The starting design was an antibody Fv directed against the mRNA interferase YafQ from Carnobacterium.

Target sequence: MLKLRKTSLFKKQYKKMISSGRYKEENFVEILKKLVNQEPLDEKHNDHSLVGQKRPVRELHINPDWLLIYLIDDKQLILTVVQTGTHSDLFGHKQQF

Starting design: VH: EVQLQQSGAELVRPGASVKLSCTASGFRGTRDRDHWVKQRPEQGLEWIGRISSYRGRTRYAPKFQDKATITADTSSNTAYLQLSSLTSEDTAVYYCTRLQKSSDGVYTYWGQGTTLTVSS VL: DIQMTQTTSSLSASLGDRVTISCRASQDIFGDVNWYQQKPDGTVKLLIYYKRRFPSGVPSRFSGSGSGTDYSLTISNLEQEDIATYFCQQGFIVPLTFGGGTKLEIK

Backbone model:
């Protein structure tokens, strides 16, 4: 099982997403549960690697308009949730994750 | 009537193997997961593992990884728990549980339990 | 492994009372807690799956609450049929783990 870590930026972005009232915390928890238990995600979540990044970060869709950027260190068994937001929030400016 | 019917009590010798069964009847809708749980008075409830309807995938608690094998037969609506190399520590009541999705909700049902006694 | 702790092993109350049974996880389980009722004859049923869709035909006098590491089951208007042992169980990280149980008795 993976040990969960959250970045400070993720915490701020997550609070913003939940406070909007459009996004349900339950949907994030279901994804988180599968990631920490190293279980397969449903294909609808479109989990994939991001190209052109300094770290091997991955992106998935919690919902169609709610993205999660995360990183797994397989040797230390650490799951880091790096950022979250809409596509515009995360890719509206060039950013390294 | 919806029920999980477990096989009868077992008295076995150390070193043997046993296969416990759990047959579902009266269920409608889609099966999701079957679980097995061990209960001893001093150790409480212990999760052994589960078998999922998704490709028959199994998951075990590390403690039971070399002790237990969970299988299912969808044609007979039966789940199985096989326990190997039995010792006195395996003496317990064993429960099966099933998560069942139906048109009026999601339900978790428990079988009546099977008493296993491992004795010389 | 996540340890689930029910510090109250036995609880005595009167018919019609409101009782609350507590459960603490050794780490955040994100609301993924289930509550089970085990009757004296050994029969077990699910009462509550916290942050899940609906009660599975469970009387409305049962409710669950909590977040993070601290969770509780509340039984309002206690009835004779509620004599049982109540277990919490976390479903967040395998292996799934249970609390030690709280035995509820009617005075």

All structures and all changes in binding described here were computed, and none was checked by experiment. Residues are numbered sequentially along each chain, not by an antibody scheme.

The light chain made most of the contacts. In CDR-L1, Phe30 rested against target Leu4, Lys6, Val29 and Leu32, and Asp32 formed a salt bridge with target Lys33. Arg53 of CDR-L2 paired with target Glu26. In CDR-L3, Phe92 covered target Leu32, Lys33 and Val36, while Ile93 and Val94 touched target Met1. The backbone of this loop hydrogen-bonded to target Lys33 through Gly91 and to target Asn37 through Phe92 and Val94. Heavy-chain Arg50 and Arg59, in CDR-H2, both paired with target Glu39, and Arg59 also bonded to the backbone of target Asn37.

## Mutant 1

Heavy-chain Arg59Leu with light-chain Arg53His and Phe92Glu was strongly disfavored by the calculation relative to the starting design. No reliable pose emerged, so only the earlier contacts offered clues. The swaps removed the arginines paired with target Glu39 and Glu26 and put a carboxylate where a ring had covered target Leu32 and Val36. Any of these could have contributed.

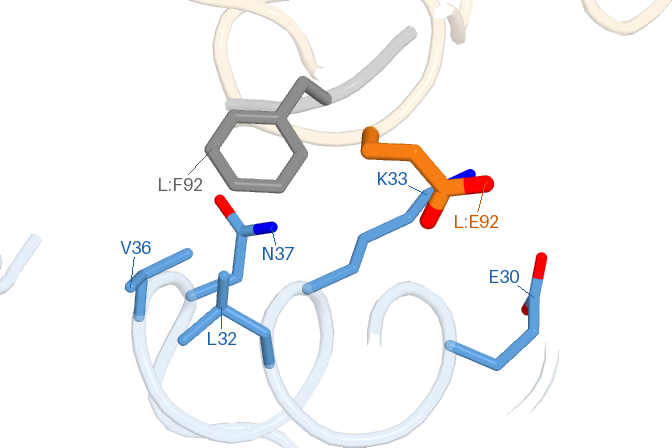
Light-chain Phe92Glu laid onto the earlier pose near target Leu32, Lys33, Val36 and Asn37, with the old side chain gray, the new one orange and target residues blue. Dashes in these pictures mark polar contacts in a single prediction; some don't hold up in repeat predictions, and the text doesn't count them.

## Mutant 2

Light-chain Phe30Val, Arg52Ser and Val94Arg left predicted affinity about the same, and the starting design was kept. The smaller Val30 still touched target Val29 and Leu32 but no longer reached Leu4 or Lys6, which were picked up by light-chain Phe92 and Asp28, respectively. Light-chain Arg94 bonded to target Glu39 and the Asn37 backbone, while heavy-chain Arg59 lost those same interactions. Light-chain position 52 made no lasting contact in either form. The interactions appeared to have been redistributed with little net gain.

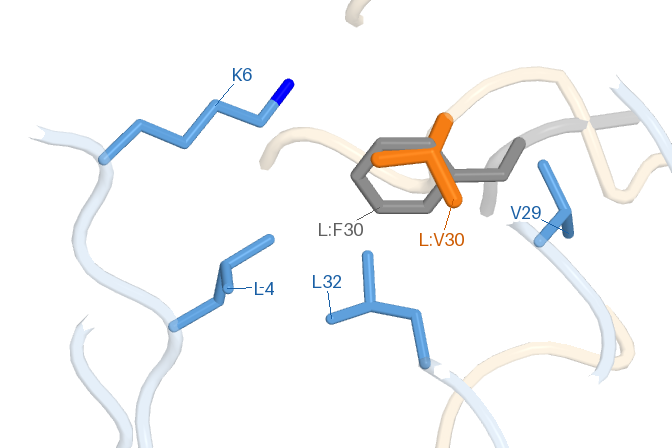
Light-chain Phe30Val beside target Leu4, Lys6, Val29 and Leu32.

## Mutant 3

With light-chain Lys51Val, Arg52Ser and Val94Pro, the Fv was much less likely to bind than the starting design, by the model. It could not be placed with confidence. Of the replaced residues, only Val94 had steadily touched the target. Proline lacks an amide hydrogen and restricts the backbone, so it may have disrupted the hydrogen bond to target Asn37, although its effect was not isolated.

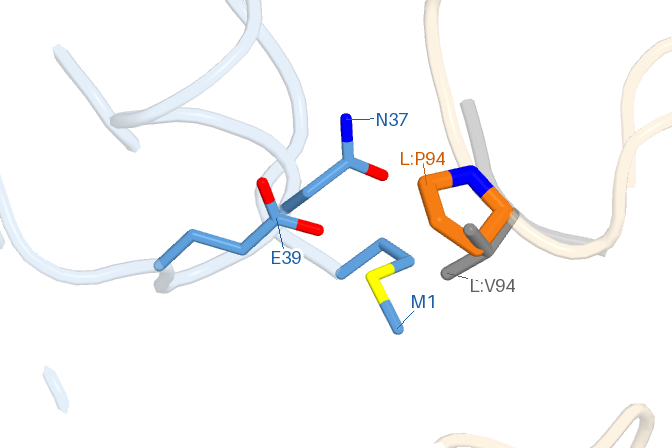
Light-chain Val94Pro laid onto the earlier pose, with target Met1, Asn37 and Glu39.

## Mutant 4

Light-chain Phe30Arg, Phe92Gly and Ile93Ser sharply decreased predicted affinity from the starting level. The model found no dependable pose. Together the swaps stripped away much of the hydrophobic surface that had met target Met1, Leu4, Val29, Leu32 and Val36. The new arginine may also have been repelled by target Lys6.

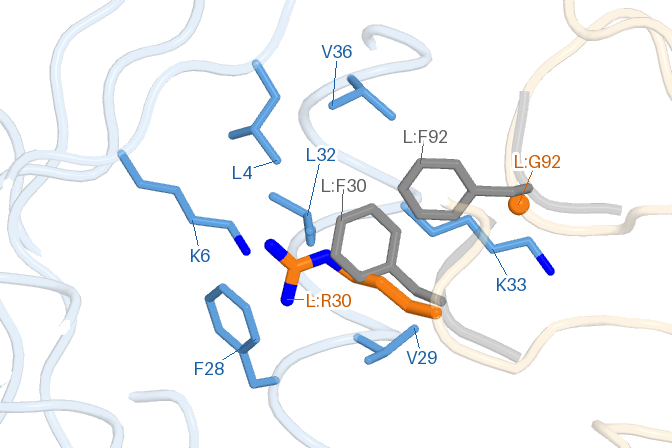
Light-chain Phe30Arg and Phe92Gly laid onto the earlier pose near target Leu4, Lys6, Val29, Leu32, Lys33 and Val36.

## Mutant 5

Light-chain Phe30Glu alone gave a much higher predicted affinity and became the best design so far. The glutamate gave up the ring's packing against target Leu4 and Val29, stayed against Leu32 and formed a salt bridge with Lys6. Elsewhere, light-chain Tyr50 met target Glu25, and light-chain Asp32 came near the like-charged target Glu30. Pairing with the lysine at the edge of the hydrophobic patch probably outweighed both that repulsion and the lost packing.

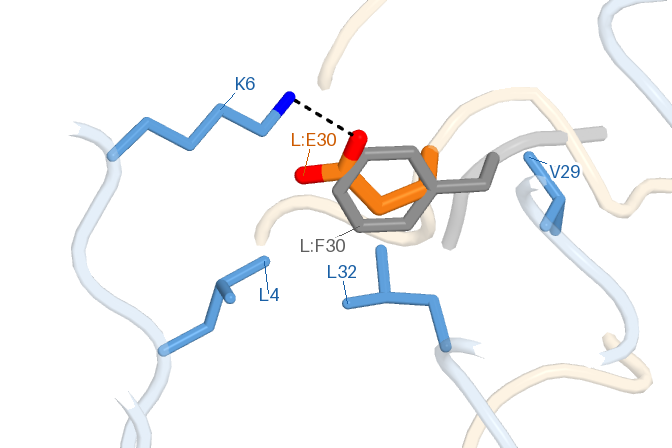
Light-chain Phe30Glu beside target Leu4, Lys6, Val29 and Leu32.

## Mutant 6

The light-chain Gly91Phe mutant was expected to be a much weaker binder than mutant 5. The glycine backbone had hydrogen-bonded to target Lys33, and no trustworthy pose was obtained after the swap. A bulky ring may not have fitted there, or the loop may have needed a conformation that glycine adopts more easily.

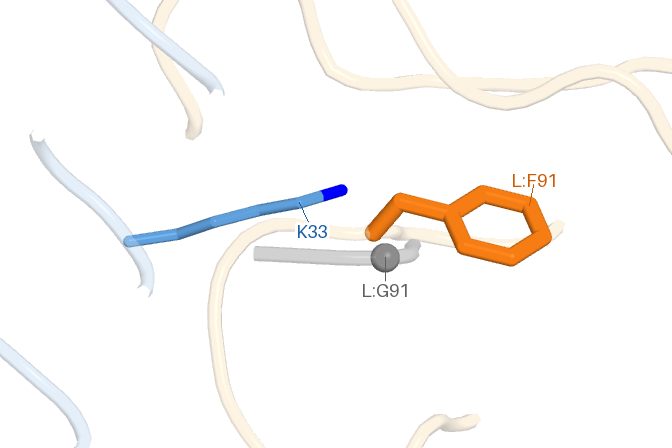
Light-chain Gly91Phe laid onto the earlier pose next to target Lys33.

## Mutant 7

Predicted affinity was far lower with light-chain Phe92Ile than in the best design so far. Yet isoleucine kept the packing against target Leu32 and Lys33 and the backbone bond to Asn37, and light-chain Asp32 was no longer close to target Glu30. The contacts therefore did not explain the loss. A flat ring may simply have covered the helix better than a branched side chain.

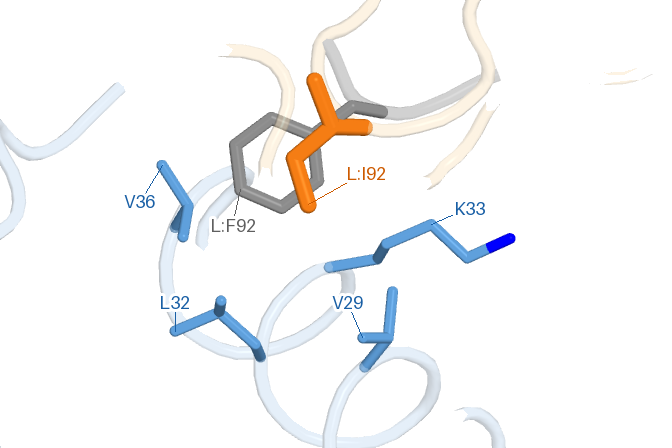
Light-chain Phe92Ile with target Val29, Leu32, Lys33 and Val36.

## Mutant 8

Light-chain Val94Phe increased predicted affinity and joined light-chain Phe30Glu in the best design so far. Like valine, phenylalanine lay against target Asn37 and bonded to it through the backbone, but the larger ring also reached target Glu39. The gain plausibly came from adding surface while preserving the hydrogen bond.

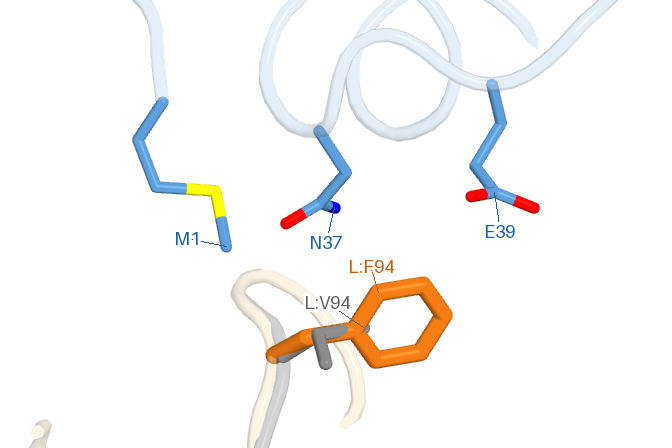
Light-chain Val94Phe with target Met1, Asn37 and Glu39.

## Mutant 9

Heavy-chain Arg57Tyr and Arg59Asn, combined with light-chain Asp32Leu, were heavily disfavored by the calculation against mutant 8. Heavy-chain Tyr57 kept the contact with target Pro40, but Asn59 only grazed target Glu39, losing the salt bridge and the bond to the target Asn37 backbone. Light-chain Leu32 lay against target Val29 and Lys33 but could not pair with the lysine's charge. The pose shifted, and light-chain Glu30 came away from target Val29 and Leu32, as did light-chain Tyr50 from target Glu26. The lost salt bridges were a likely cause, though their shares could not be separated.

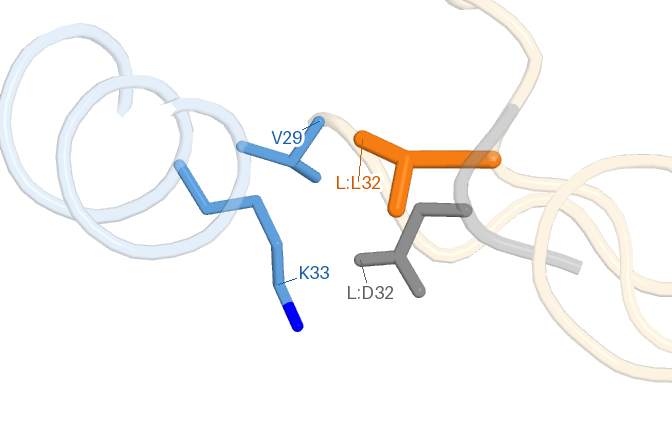
Light-chain Asp32Leu beside target Val29 and Lys33.

## Mutant 10

Heavy-chain Ser103Arg made no clear difference to predicted affinity and was not kept. Neither side chain at this CDR-H3 position held a contact with the target, so the added charge apparently found no partner.

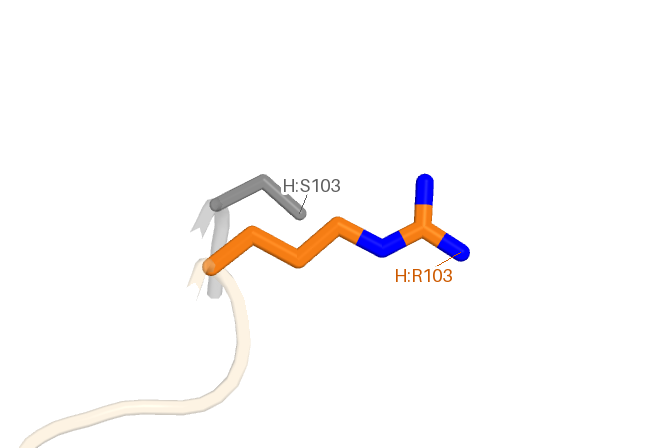
Heavy-chain Ser103Arg, with no target residue close enough to draw.

## Mutant 11

Heavy-chain Ser102Gly was neither favored nor disfavored by the calculation, and mutant 8 remained the best design so far. This neighboring CDR-H3 position had no stable contact with the target before or after the swap.

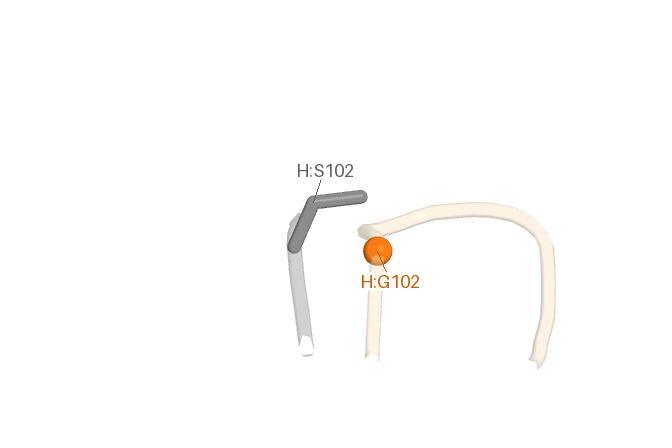
Heavy-chain Ser102Gly, with no target residue within drawing range.

## Mutant 12

Heavy-chain Ser102Gly together with light-chain Phe54Leu and Ile93Leu was expected to give a stronger binder than mutant 8, and all three swaps were carried forward. Only light-chain position 93 touched the target, where isoleucine had met Met1 and Val36 and leucine met Val36 alone. These contacts offered no clear reason for the gain. Ser102Gly had been neutral by itself, which suggested a role for the light-chain swaps or for the combination.

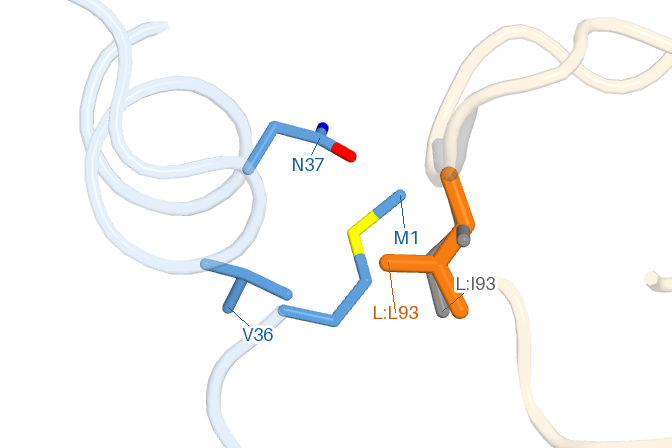
Light-chain Ile93Leu with target Met1, Val36 and Asn37.

## Mutant 13

With heavy-chain Arg31Lys and Ser103Arg and light-chain Arg53Lys, predicted affinity stayed near that of mutant 12, which was retained. Light-chain Lys53 preserved the packing and salt bridge with target Glu26, suggesting that either positive residue could serve. Heavy-chain Lys31 gained a salt bridge with target Asp42 but also approached target Lys44, and these effects may have canceled. Heavy-chain Arg103 again found no partner, while light-chain Leu93 picked up target Met1.

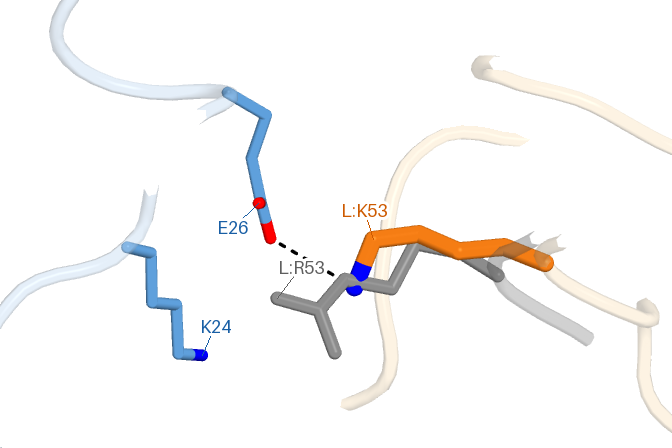
Light-chain Arg53Lys near target Lys24 and Glu26.

## Mutant 14

The heavy-chain Lys101Glu mutant was about as likely to bind as the best design so far, by the model, and was set aside. The lysine had only brushed target Glu30, and the glutamate made no persistent contact. Reversing the charge seemed to matter little without an established salt bridge to break.

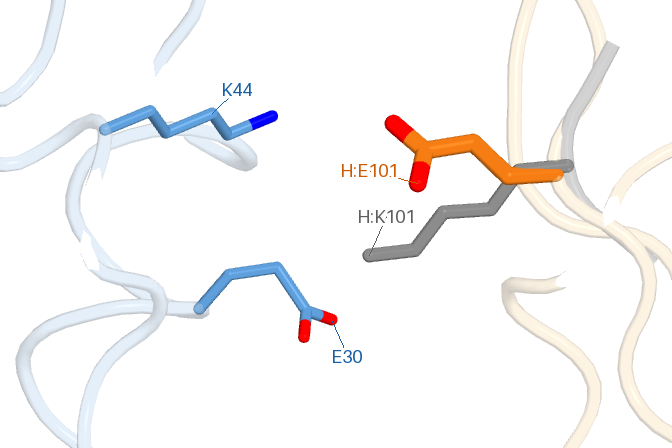
Heavy-chain Lys101Glu with target Glu30 and Lys44.

## Mutant 15

Heavy-chain Arg28Thr left predicted affinity essentially unchanged and was not adopted. Neither residue at this CDR-H1 position engaged the target. Heavy-chain Arg33 was no longer close to the like-charged target Lys34, but this brought no evident benefit.

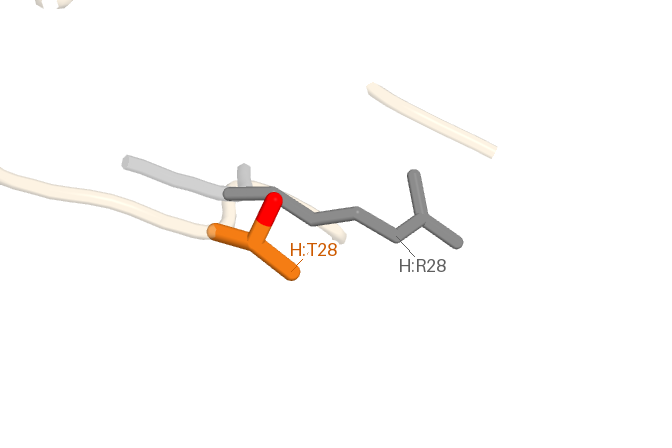
Heavy-chain Arg28Thr, with no target residue near enough to show.

## Mutant 16

Light-chain Glu30Gly caused a large decrease in predicted affinity relative to mutant 12. In that design, the glutamate had paired with target Lys6 and also lain against target Leu4, Val29 and Leu32. Glycine kept only a faint contact with Val29. New packing of light-chain Asp32 on target Lys33 and light-chain Leu93 on target Met1 did not compensate. The gain in mutant 5 therefore probably reflected what glutamate supplied, beyond mere removal of the ring.

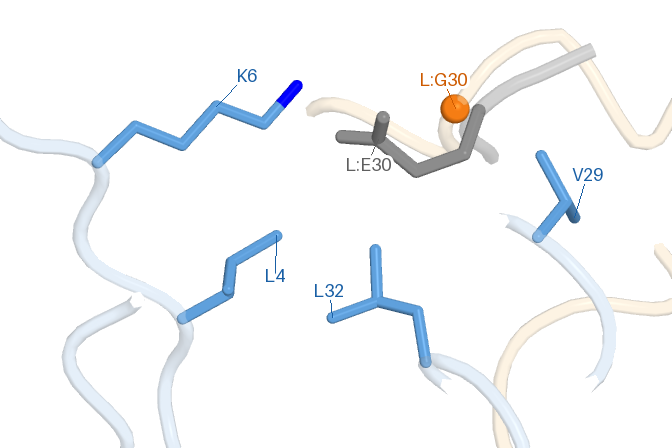
Light-chain Glu30Gly beside target Leu4, Lys6, Val29 and Leu32.

## Mutant 17

Predicted affinity held level with heavy-chain Gly29Phe, so the best design so far stood. Even the large ring made no regular contact with the target from this part of CDR-H1, just as glycine had made none.

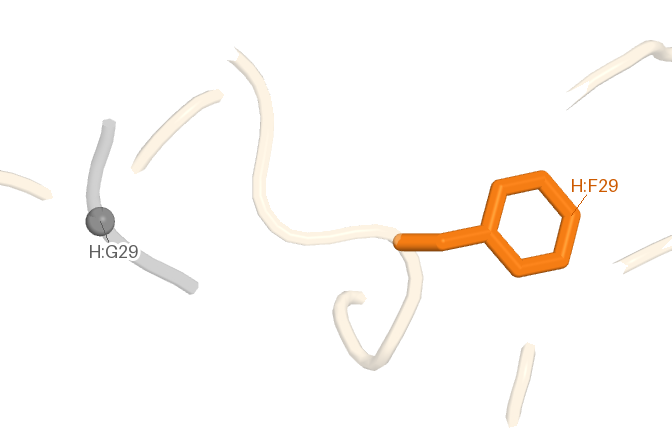
Heavy-chain Gly29Phe, with the old binder laid onto the new pose and no target residue close enough to draw.

## Mutant 18

Heavy-chain Arg28Thr, Ser52Thr and Asp104Gly gave a mutant expected to bind about as well as mutant 12, and the swaps were not kept. None of these positions consistently touched the target in either form. Heavy-chain Arg33 lost its proximity to target Lys34, and heavy-chain Tyr54 lost its contact with target Pro40. These changes were presumably minor or offsetting.

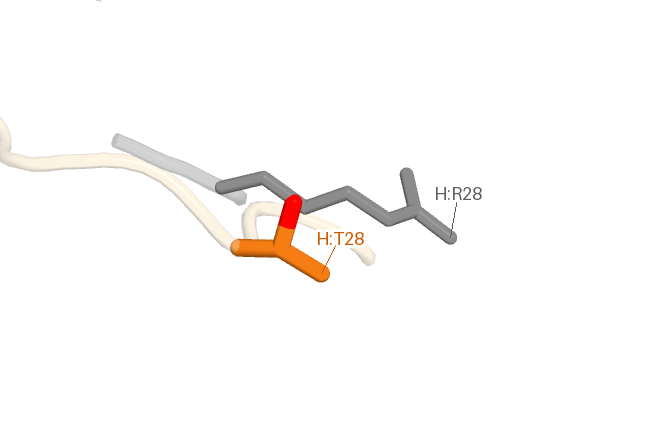
Heavy-chain Arg28Thr in this mutant, with no target residue within drawing range.

## The resulting design

Mutant 12 was the best design overall, with a predicted affinity far higher than that of the starting design and a confidently modelled interface. It carried light-chain Phe30Glu, Phe54Leu, Ile93Leu and Val94Phe, and heavy-chain Ser102Gly.

Final design: VH: EVQLQQSGAELVRPGASVKLSCTASGFRGTRDRDHWVKQRPEQGLEWIGRISSYRGRTRYAPKFQDKATITADTSSNTAYLQLSSLTSEDTAVYYCTRLQKGSDGVYTYWGQGTTLTVSS VL: DIQMTQTTSSLSASLGDRVTISCRASQDIEGDVNWYQQKPDGTVKLLIYYKRRLPSGVPSRFSGSGSGTDYSLTISNLEQEDIATYFCQQGFLFPLTFGGGTKLEIK

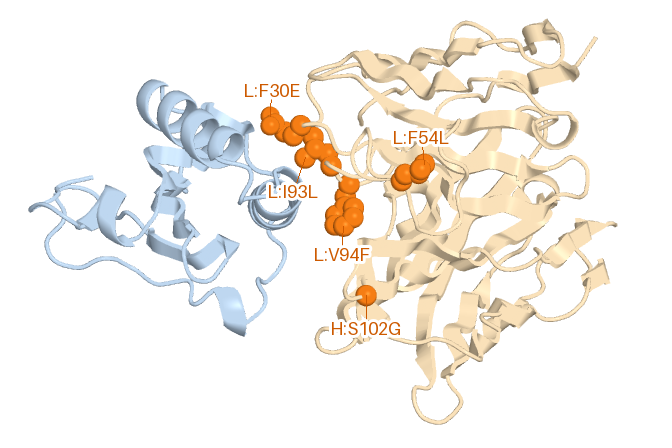
The whole final complex, with the target pale blue, the binder pale orange and the side chains that differ from the start as orange spheres.

## What the predictions favored

The predictions favored a binder that covered the target's hydrophobic patch at Val29, Leu32 and Val36 and matched the charges around it. CDR-L3 carried the center, doing best with glycine at light-chain position 91 and phenylalanine at 92 and 94, the latter two bonded through their backbones to target Asn37. Light-chain Leu93 lay against target Val36, though its own contribution was not isolated.

Around the patch, the clearest preference was for glutamate at light-chain position 30, facing target Lys6. The favored design also set light-chain Asp32 against target Lys33, a positive residue at light-chain position 53 against target Glu26, and heavy-chain Arg50 and Arg59 against target Glu39. Further salt bridges, from light-chain Lys51 to target Glu25 and heavy-chain Arg33 to target Glu30, were modelled but not individually tested.

The calculations argued against glycine at light-chain position 30, bulk at 91 and loss of the ring at 92, even to another hydrophobic residue. Combined swaps suggested also avoiding proline at light-chain position 94 and uncharged replacements for the salt-bridging residues. Swaps confined to heavy-chain positions with little or no target contact left predicted affinity about where it was.